# A helical minibinder against a DUF1801 domain

The target is a DUF1801 domain-containing protein from a Chloroflexota bacterium. The site is a patch of β-strands carrying aromatic and small polar side chains, bordered by loops rich in lysine and glycine.

Target sequence: MGSGGHQTDLQAVARDRCAAISHCCENRRVTVDEFVQKKVPPQYRDLVSELRVLLRKNMPGIEELISYGVPMYRYDKPVAWITPSKSGVSLGFRDGTAIEDKHGLLKGKGKGARNVHMKKVEDIDKAALRDYIKQAVKLDRGRS

The starting binder is an acidic, three-helix protein of 64 residues: MSEERRRAILRELRDMLRSIRRKFKDLEDVDILESRFDLLEDVDDDDDFEELADYFLDIYSELV

This is the structural model for those sequences.
């Protein structure tokens, strides 16, 4: 397996990762478009693009940016984010436990956030996700 | 990576999460950290685990 370096240098790995991210931001603006081209596995690029469209369409005035290393969707505070990986794409909602889950797609065990896991464009249930997104926006506005 | 190494990393990240929740118990960004930690506990693929752990650490460094 050859992973001994990771075991002994967890703190060093964390510092190295932070430094690398910092250098990238300092040298170039990182857009969500650029993130998709460089960090999202090719097979999931269409999936991520569909989610971006759905989020922007249903979140009036939302800011889309790279924050904490992922596409983030926020007003004054974070509302939702997209976490790509080699095994799929997750759409996370900060207020997930407060969302009424009529569709059964919300996953997670945390005290606030929930996630929807998808592996291909056909997994996108647009009606369900639109419902979750609308509830998330309403929850965010009610907290102001 | 070995199961024991994965558990050691999770244990350390859980301690970090507990510490920052104690310090910032009402901060919404801590809920984002909890979400990321929940994903870490369920991932079997080593590359996914490392990538999600990196994202956890990025969020953590923004809060401290």

All structures and binding outcomes here are computational predictions, and none comes from an assay. Each variant is built on the best design so far, the incumbent, and compared with it.

## The N-terminus and helix 3

The first variant combines S2P, in the binder's N-terminal loop, with E50M in helix 3. Neither original residue holds a steady contact with the target. With both applied, predicted binding stays about flat. P2 and M50 make no lasting contact either, and although the salt bridge from binder D47 to target K86 disappears, its loss seems to cost little.

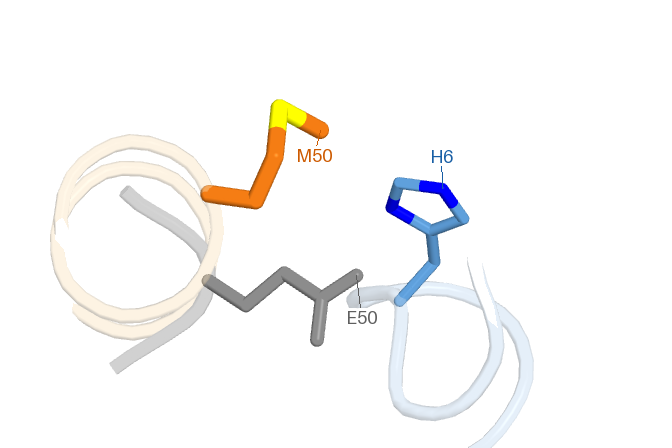
The E50M edit with target H6; in close-ups the old side chain is gray, the new one orange and target residues blue. Throughout, dashed lines are the polar contacts of just the one model drawn; the text counts only contacts that most of the models share.

Next come E50D and D58S, both in helix 3, where E50 is free of the target and D58 only grazes target I21. This variant roughly matches the incumbent in predicted binding. D50 stays unengaged, S58 still just grazes I21, and binder E28 loses its salt bridge to target R94. Both edited positions probably lie too far out to matter much here.

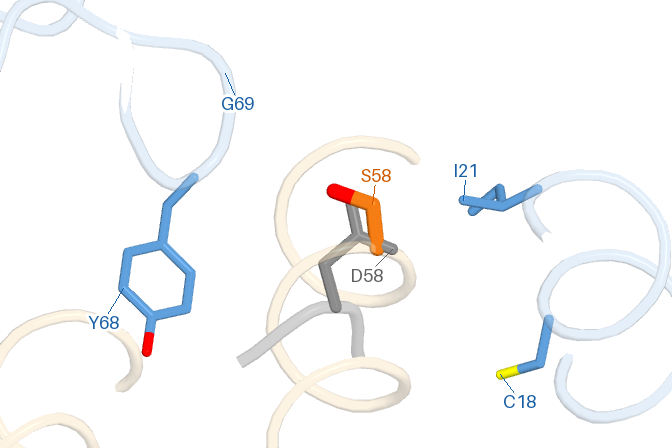
The D58S edit with target C18, I21, Y68 and G69.

## Helix 2 and the strands

L39A shortens a helix 2 leucine that rests against target strand residues N115 and H117. Computationally, it binds unfavorably compared with the incumbent. The binder can no longer be placed with confidence, so there are no new contacts to read. Alanine's methyl group is probably too small to cover the surface that leucine covers.

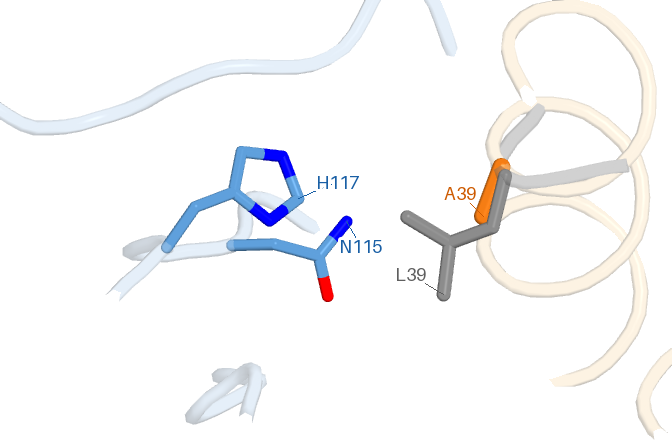
The L39A edit, laid onto the earlier design's pose, with target N115 and H117.

D38H changes the neighboring aspartate, which hydrogen-bonds to the backbone of target K109 and G110. The predicted effect is reduced engagement, again without a reliable pose. A compact side chain that accepts hydrogen bonds suits the exposed amides of a glycine-rich loop, and a bulkier imidazole may not fit the same geometry.

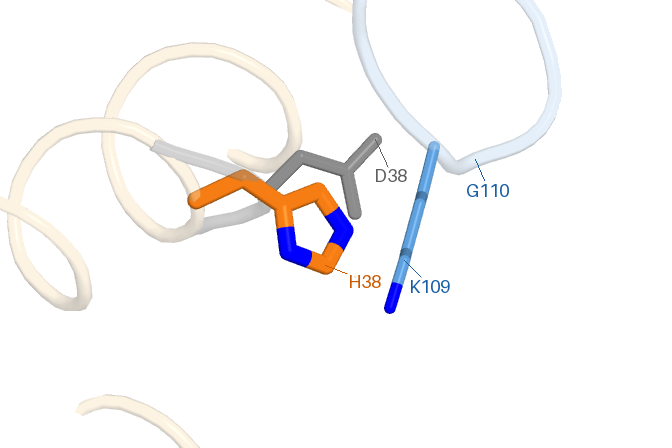
The D38H edit with target K109 and G110.

## Helix 1 and the approach to helix 2

R5Y and E12A both fall in binder helix 1, where R5 brushes target H6 and E12 lies against target L10. The variant's predicted binding is judged about equivalent to the incumbent's. Neither Y5 nor A12 keeps a regular contact, which suggests that these touches near the target's N-terminus contribute little.

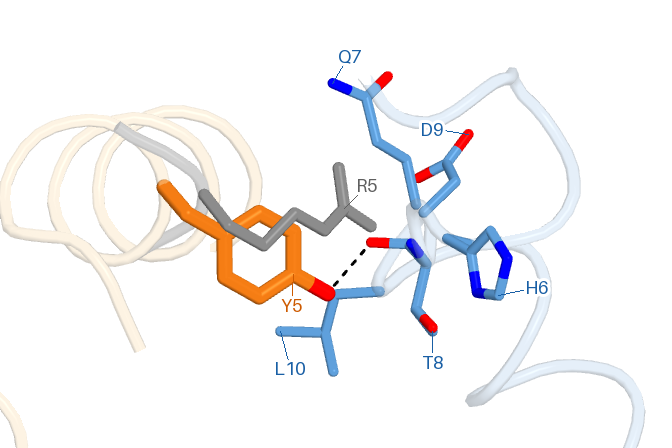
The R5Y edit with target H6, Q7, T8, D9 and L10.

R5V replaces the same arginine, with its light touch on H6, by a small branched side chain. Were the binder to adopt it, we would expect essentially no change in binding. V5 finds no stable partner, and binder E28 stops lying against target K77, apparently at little cost.

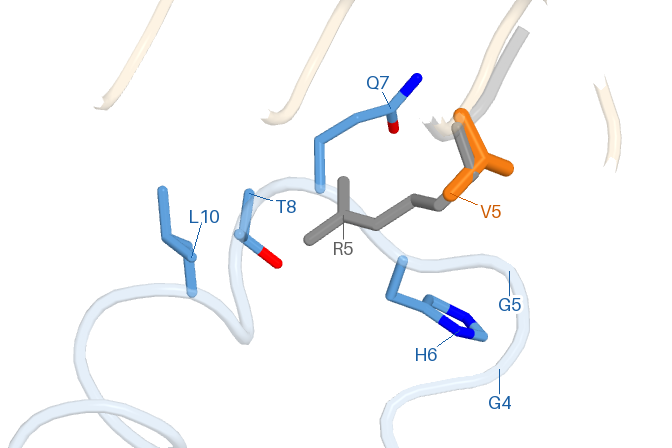
The R5V edit with target G4, G5, H6, Q7, T8 and L10.

E28D comes paired with D38F. Binder E28, in the loop before helix 2, lies against target K77 and R94 and forms salt bridges with both, while D38 holds the K109–G110 backbone. If these edits are applied, predicted binding goes down, and the pose becomes uncertain. Phenylalanine cannot replace the aspartate's hydrogen bonds, and the shorter acid at 28 may meet its partners differently, but this variant cannot apportion the blame.

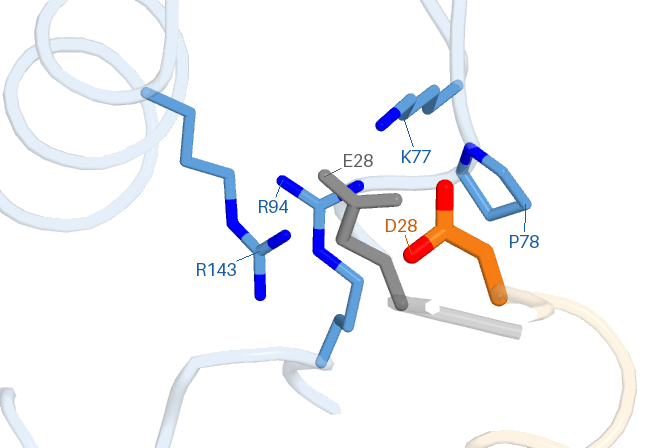
The E28D edit with target K77, P78, R94 and R143.

R5E reverses the charge of the helix 1 arginine that skims target H6. This binder performs about as well as the incumbent in the predictions, and E5 makes no persistent contact. With aromatic, branched and acidic replacements all tolerated, position 5 looks to be outside the working interface.

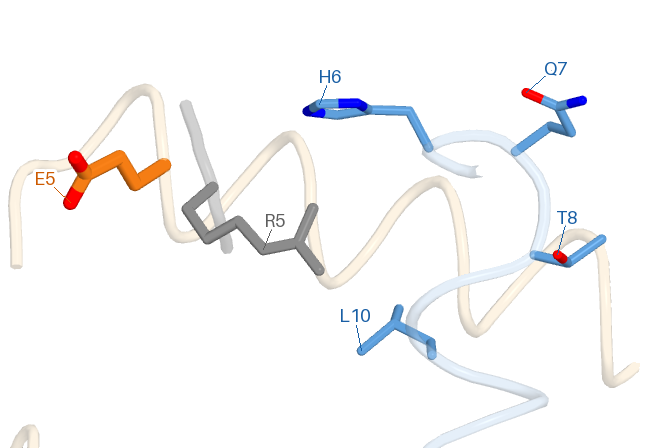
The R5E edit with target H6, Q7, T8 and L10.

L39S puts a small polar residue in place of the leucine lying on target N115 and H117. Its computed binding compares unfavorably with the incumbent's, and no dependable pose emerges. Serine and alanine differ in polarity but both remove most of the side chain, so lost nonpolar bulk is the likely common cause. The starting design remains the incumbent.

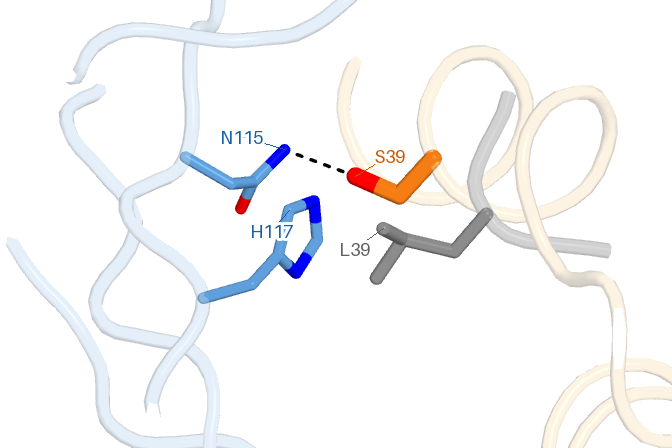
The L39S edit with target N115 and H117.

## Helices 2 and 3 at the edges of the site

Y55K replaces a helix 3 tyrosine that makes only glancing contact with target P84. The modelled effect on engagement is an improvement, and this variant becomes the incumbent. K55 has no consistent contact with the target, so the contacts do not explain the gain.

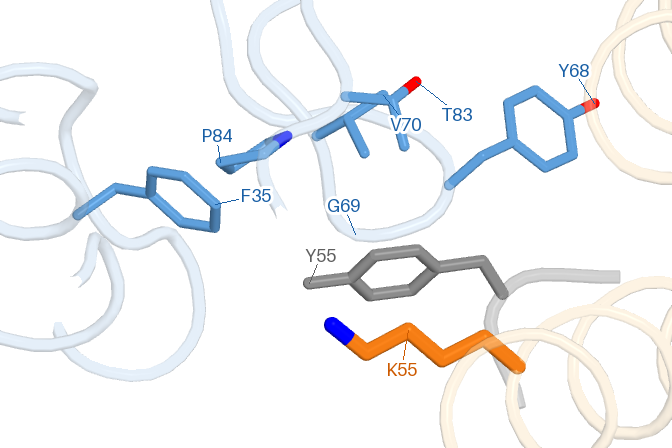
The Y55K edit with target F35, Y68, G69, V70, T83 and P84.

D38N removes the charge at position 38 while keeping the shape. In this incumbent, D38 sits against target G108 and hydrogen-bonds to the backbone of K109 and G110. Predicted binding is judged about equivalent, so the aspartate stays. N38 retains the G108 contact and the K109 bond but not the bond to G110. Elsewhere, binder E62 meets target Y68 and binder E28 leaves target P78. Set beside histidine and phenylalanine, asparagine suggests that compact hydrogen bonding matters more here than charge.

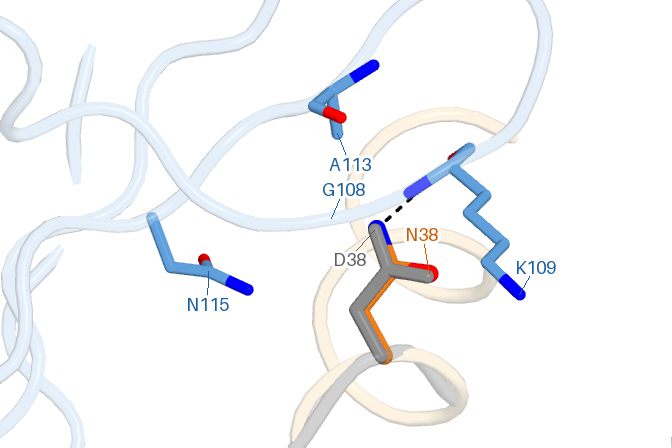
The D38N edit with target G108, K109, A113 and N115, the old binder laid onto the new pose.

D31E in helix 2 arrives with L63V at the end of helix 3. D31 lies against target R94, while L63 has no settled contact. Were the binder to take on both, the predicted result would be a large improvement in binding, and both are carried forward. E31 forms a salt bridge with R94 and also touches target G112, plausibly thanks to its extra methylene, while V63 meets target Y68. Along helix 3, binder L57, D58 and E62 gain contacts with target L10, R17 and Y68, respectively. Binder E28 gives up P78 and R94, and D47 loses its salt bridge to K86. The new ion pair and the contacts around Y68 could each help, and neither edit is tested alone.

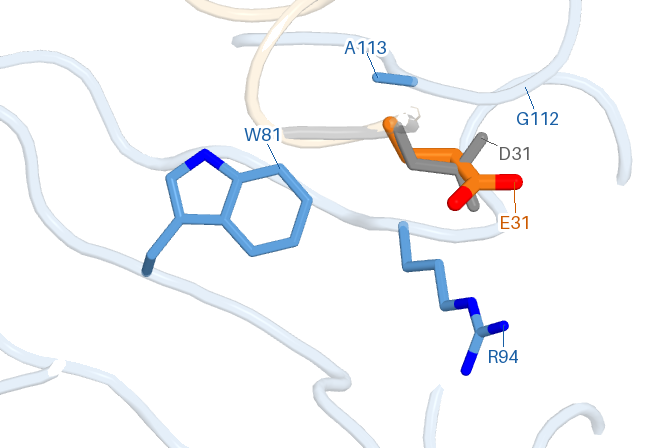
The D31E edit with target W81, R94, G112 and A113, the old binder laid onto the new pose.

## The loop facing K77 and the start of helix 2

M1H and E28Y change the binder's first residue, which is unengaged, and the loop glutamate that now lies against target K77 in a salt bridge. If both are applied, binding is predicted to fall. H1 remains free, while Y28 spreads over target K77, P78 and R94. Binder E31 loses its salt bridge to R94, and L57 and D58 lose their contacts with L10 and R17. The ring may disturb the E31–R94 pairing, though M1H cannot be excluded as a cause.

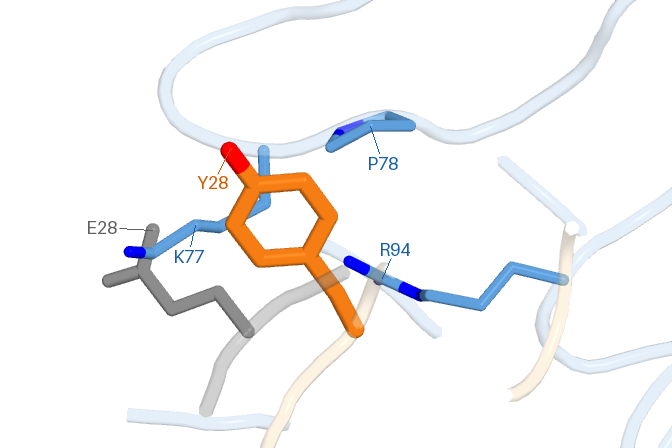
The E28Y edit with target K77, P78 and R94.

E28N and D47Q turn two acids into amides: the glutamate paired with target K77, and a helix 3 aspartate that now only skims target K86. This variant outperforms the incumbent in predicted binding and takes its place. N28 hydrogen-bonds to K77, Q47 still only skims K86, and binder D48 gains contact with target S85. Binder L39 comes away from N115, and the L57 and D58 contacts lapse here too, so those look dispensable. A neutral hydrogen bond seems to suffice at K77, but the credit belongs to the pair of edits.

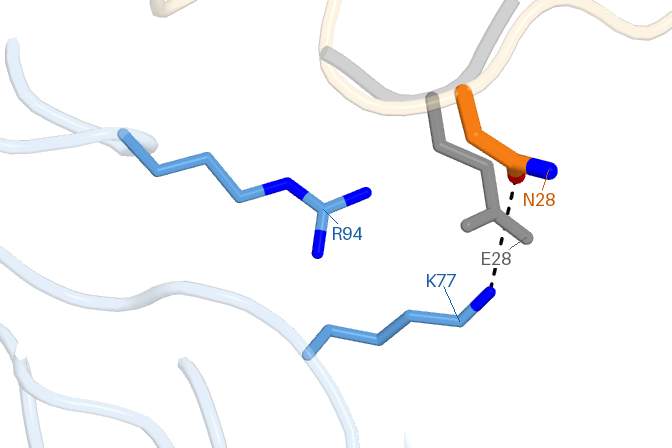
The E28N edit with target K77 and R94.

N28D restores a charge to the residue hydrogen-bonded to K77, and D44E lengthens a binder loop residue with no regular target contact. Computationally, the pair binds less favorably than the incumbent. Yet D28 forms salt bridges with target K77 and R143 and touches R94, while E44 stays unengaged. Binder S35 gains a backbone hydrogen bond with target N115 and L39 returns to that residue, but D48 no longer lies against S85. The contacts give no clear reason for the decline, and the added salt bridges bring no net benefit in this pair.

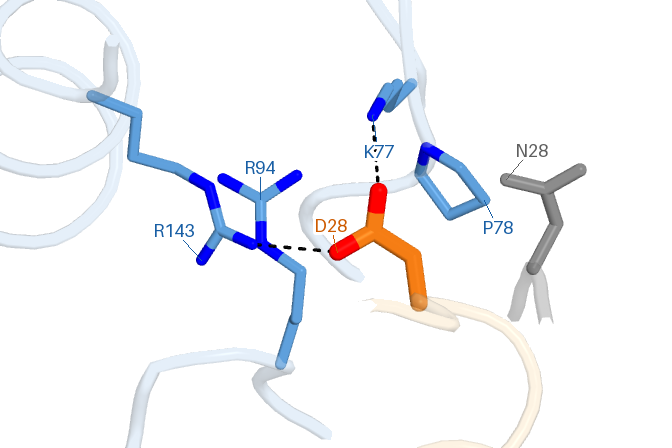
The N28D edit with target K77, P78, R94 and R143, the old binder laid onto the new pose.

I32F enlarges a helix 2 isoleucine nestled among target Y68, M72, P78 and W81. The predicted effect is a large reduction in engagement. F32 still touches Y68, M72 and W81 but trades P78 for V70. Binder N28 now lies against K77, P78 and R94, while the distant D48 loses both its hydrogen bond and its close contact with S85. The ring is probably too bulky for this hydrophobic hollow and shifts the whole binder.

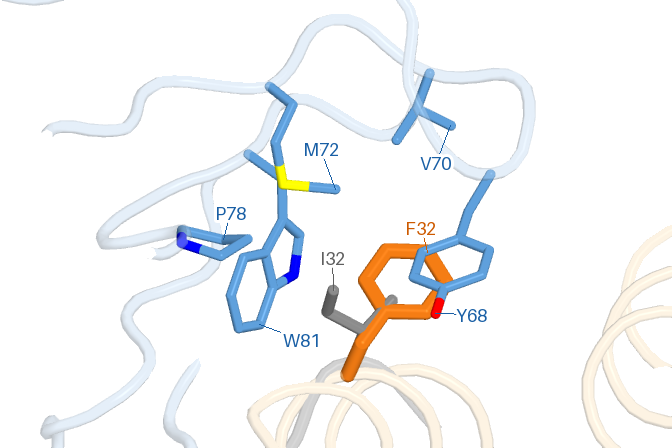
The I32F edit with target Y68, V70, M72, P78 and W81.

## What the target wants from a binder

The best design carries E28N, D31E, D47Q, Y55K and L63V. It is predicted to bind far better than the start, with a confidently modelled interface.

Final sequence: MSEERRRAILRELRDMLRSIRRKFKDLNDVEILESRFDLLEDVDDDQDFEELADKFLDIYSEVV

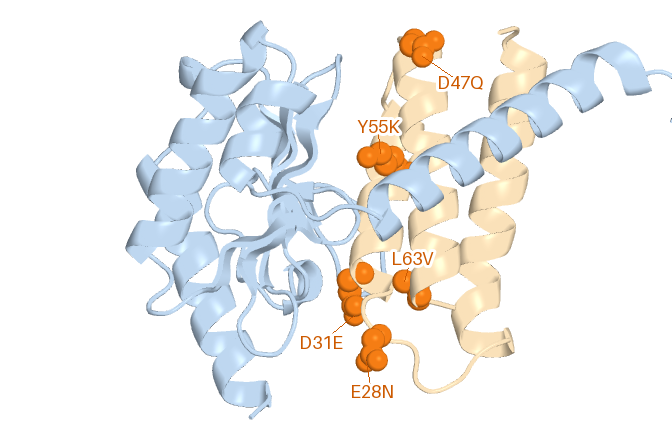
The final complex, with the target pale blue, the binder pale orange and side chains that differ from the start as orange spheres.

The predictions favor a binder anchored by helix 2, with medium-sized aliphatic side chains at two positions. Binder I32 fills the hollow beside target W81, and L39 lies on the strands, finally against target T83 and S90. Position 38 wants a compact hydrogen-bonding residue, aspartate or asparagine, for the K109 backbone. Glutamate at 31, paired with target R94, and asparagine at 28, bonded to target K77, are favored, though each arrives with a second edit.

Other contacts are present in the model but untested by any edit. Binder E34 hydrogen-bonds to the target backbone from K111 to A113, and S35 to W81 and N115. Binder D48 and E51 hold the target's S85–S87 segment, while D29, I59 and E62 surround target Y68. Lysine at 55 is preferred to tyrosine for reasons the contacts do not reveal, and binder positions 2, 5, 12, 50 and 58 tolerate the changes tried.

The predictions argue against phenylalanine at 32, small residues at 39, rings at 38 and, less certainly, tyrosine or aspartate at 28. Although the site is ringed with basic residues, they favor well-placed acids and snug side chains over simply adding charge or bulk.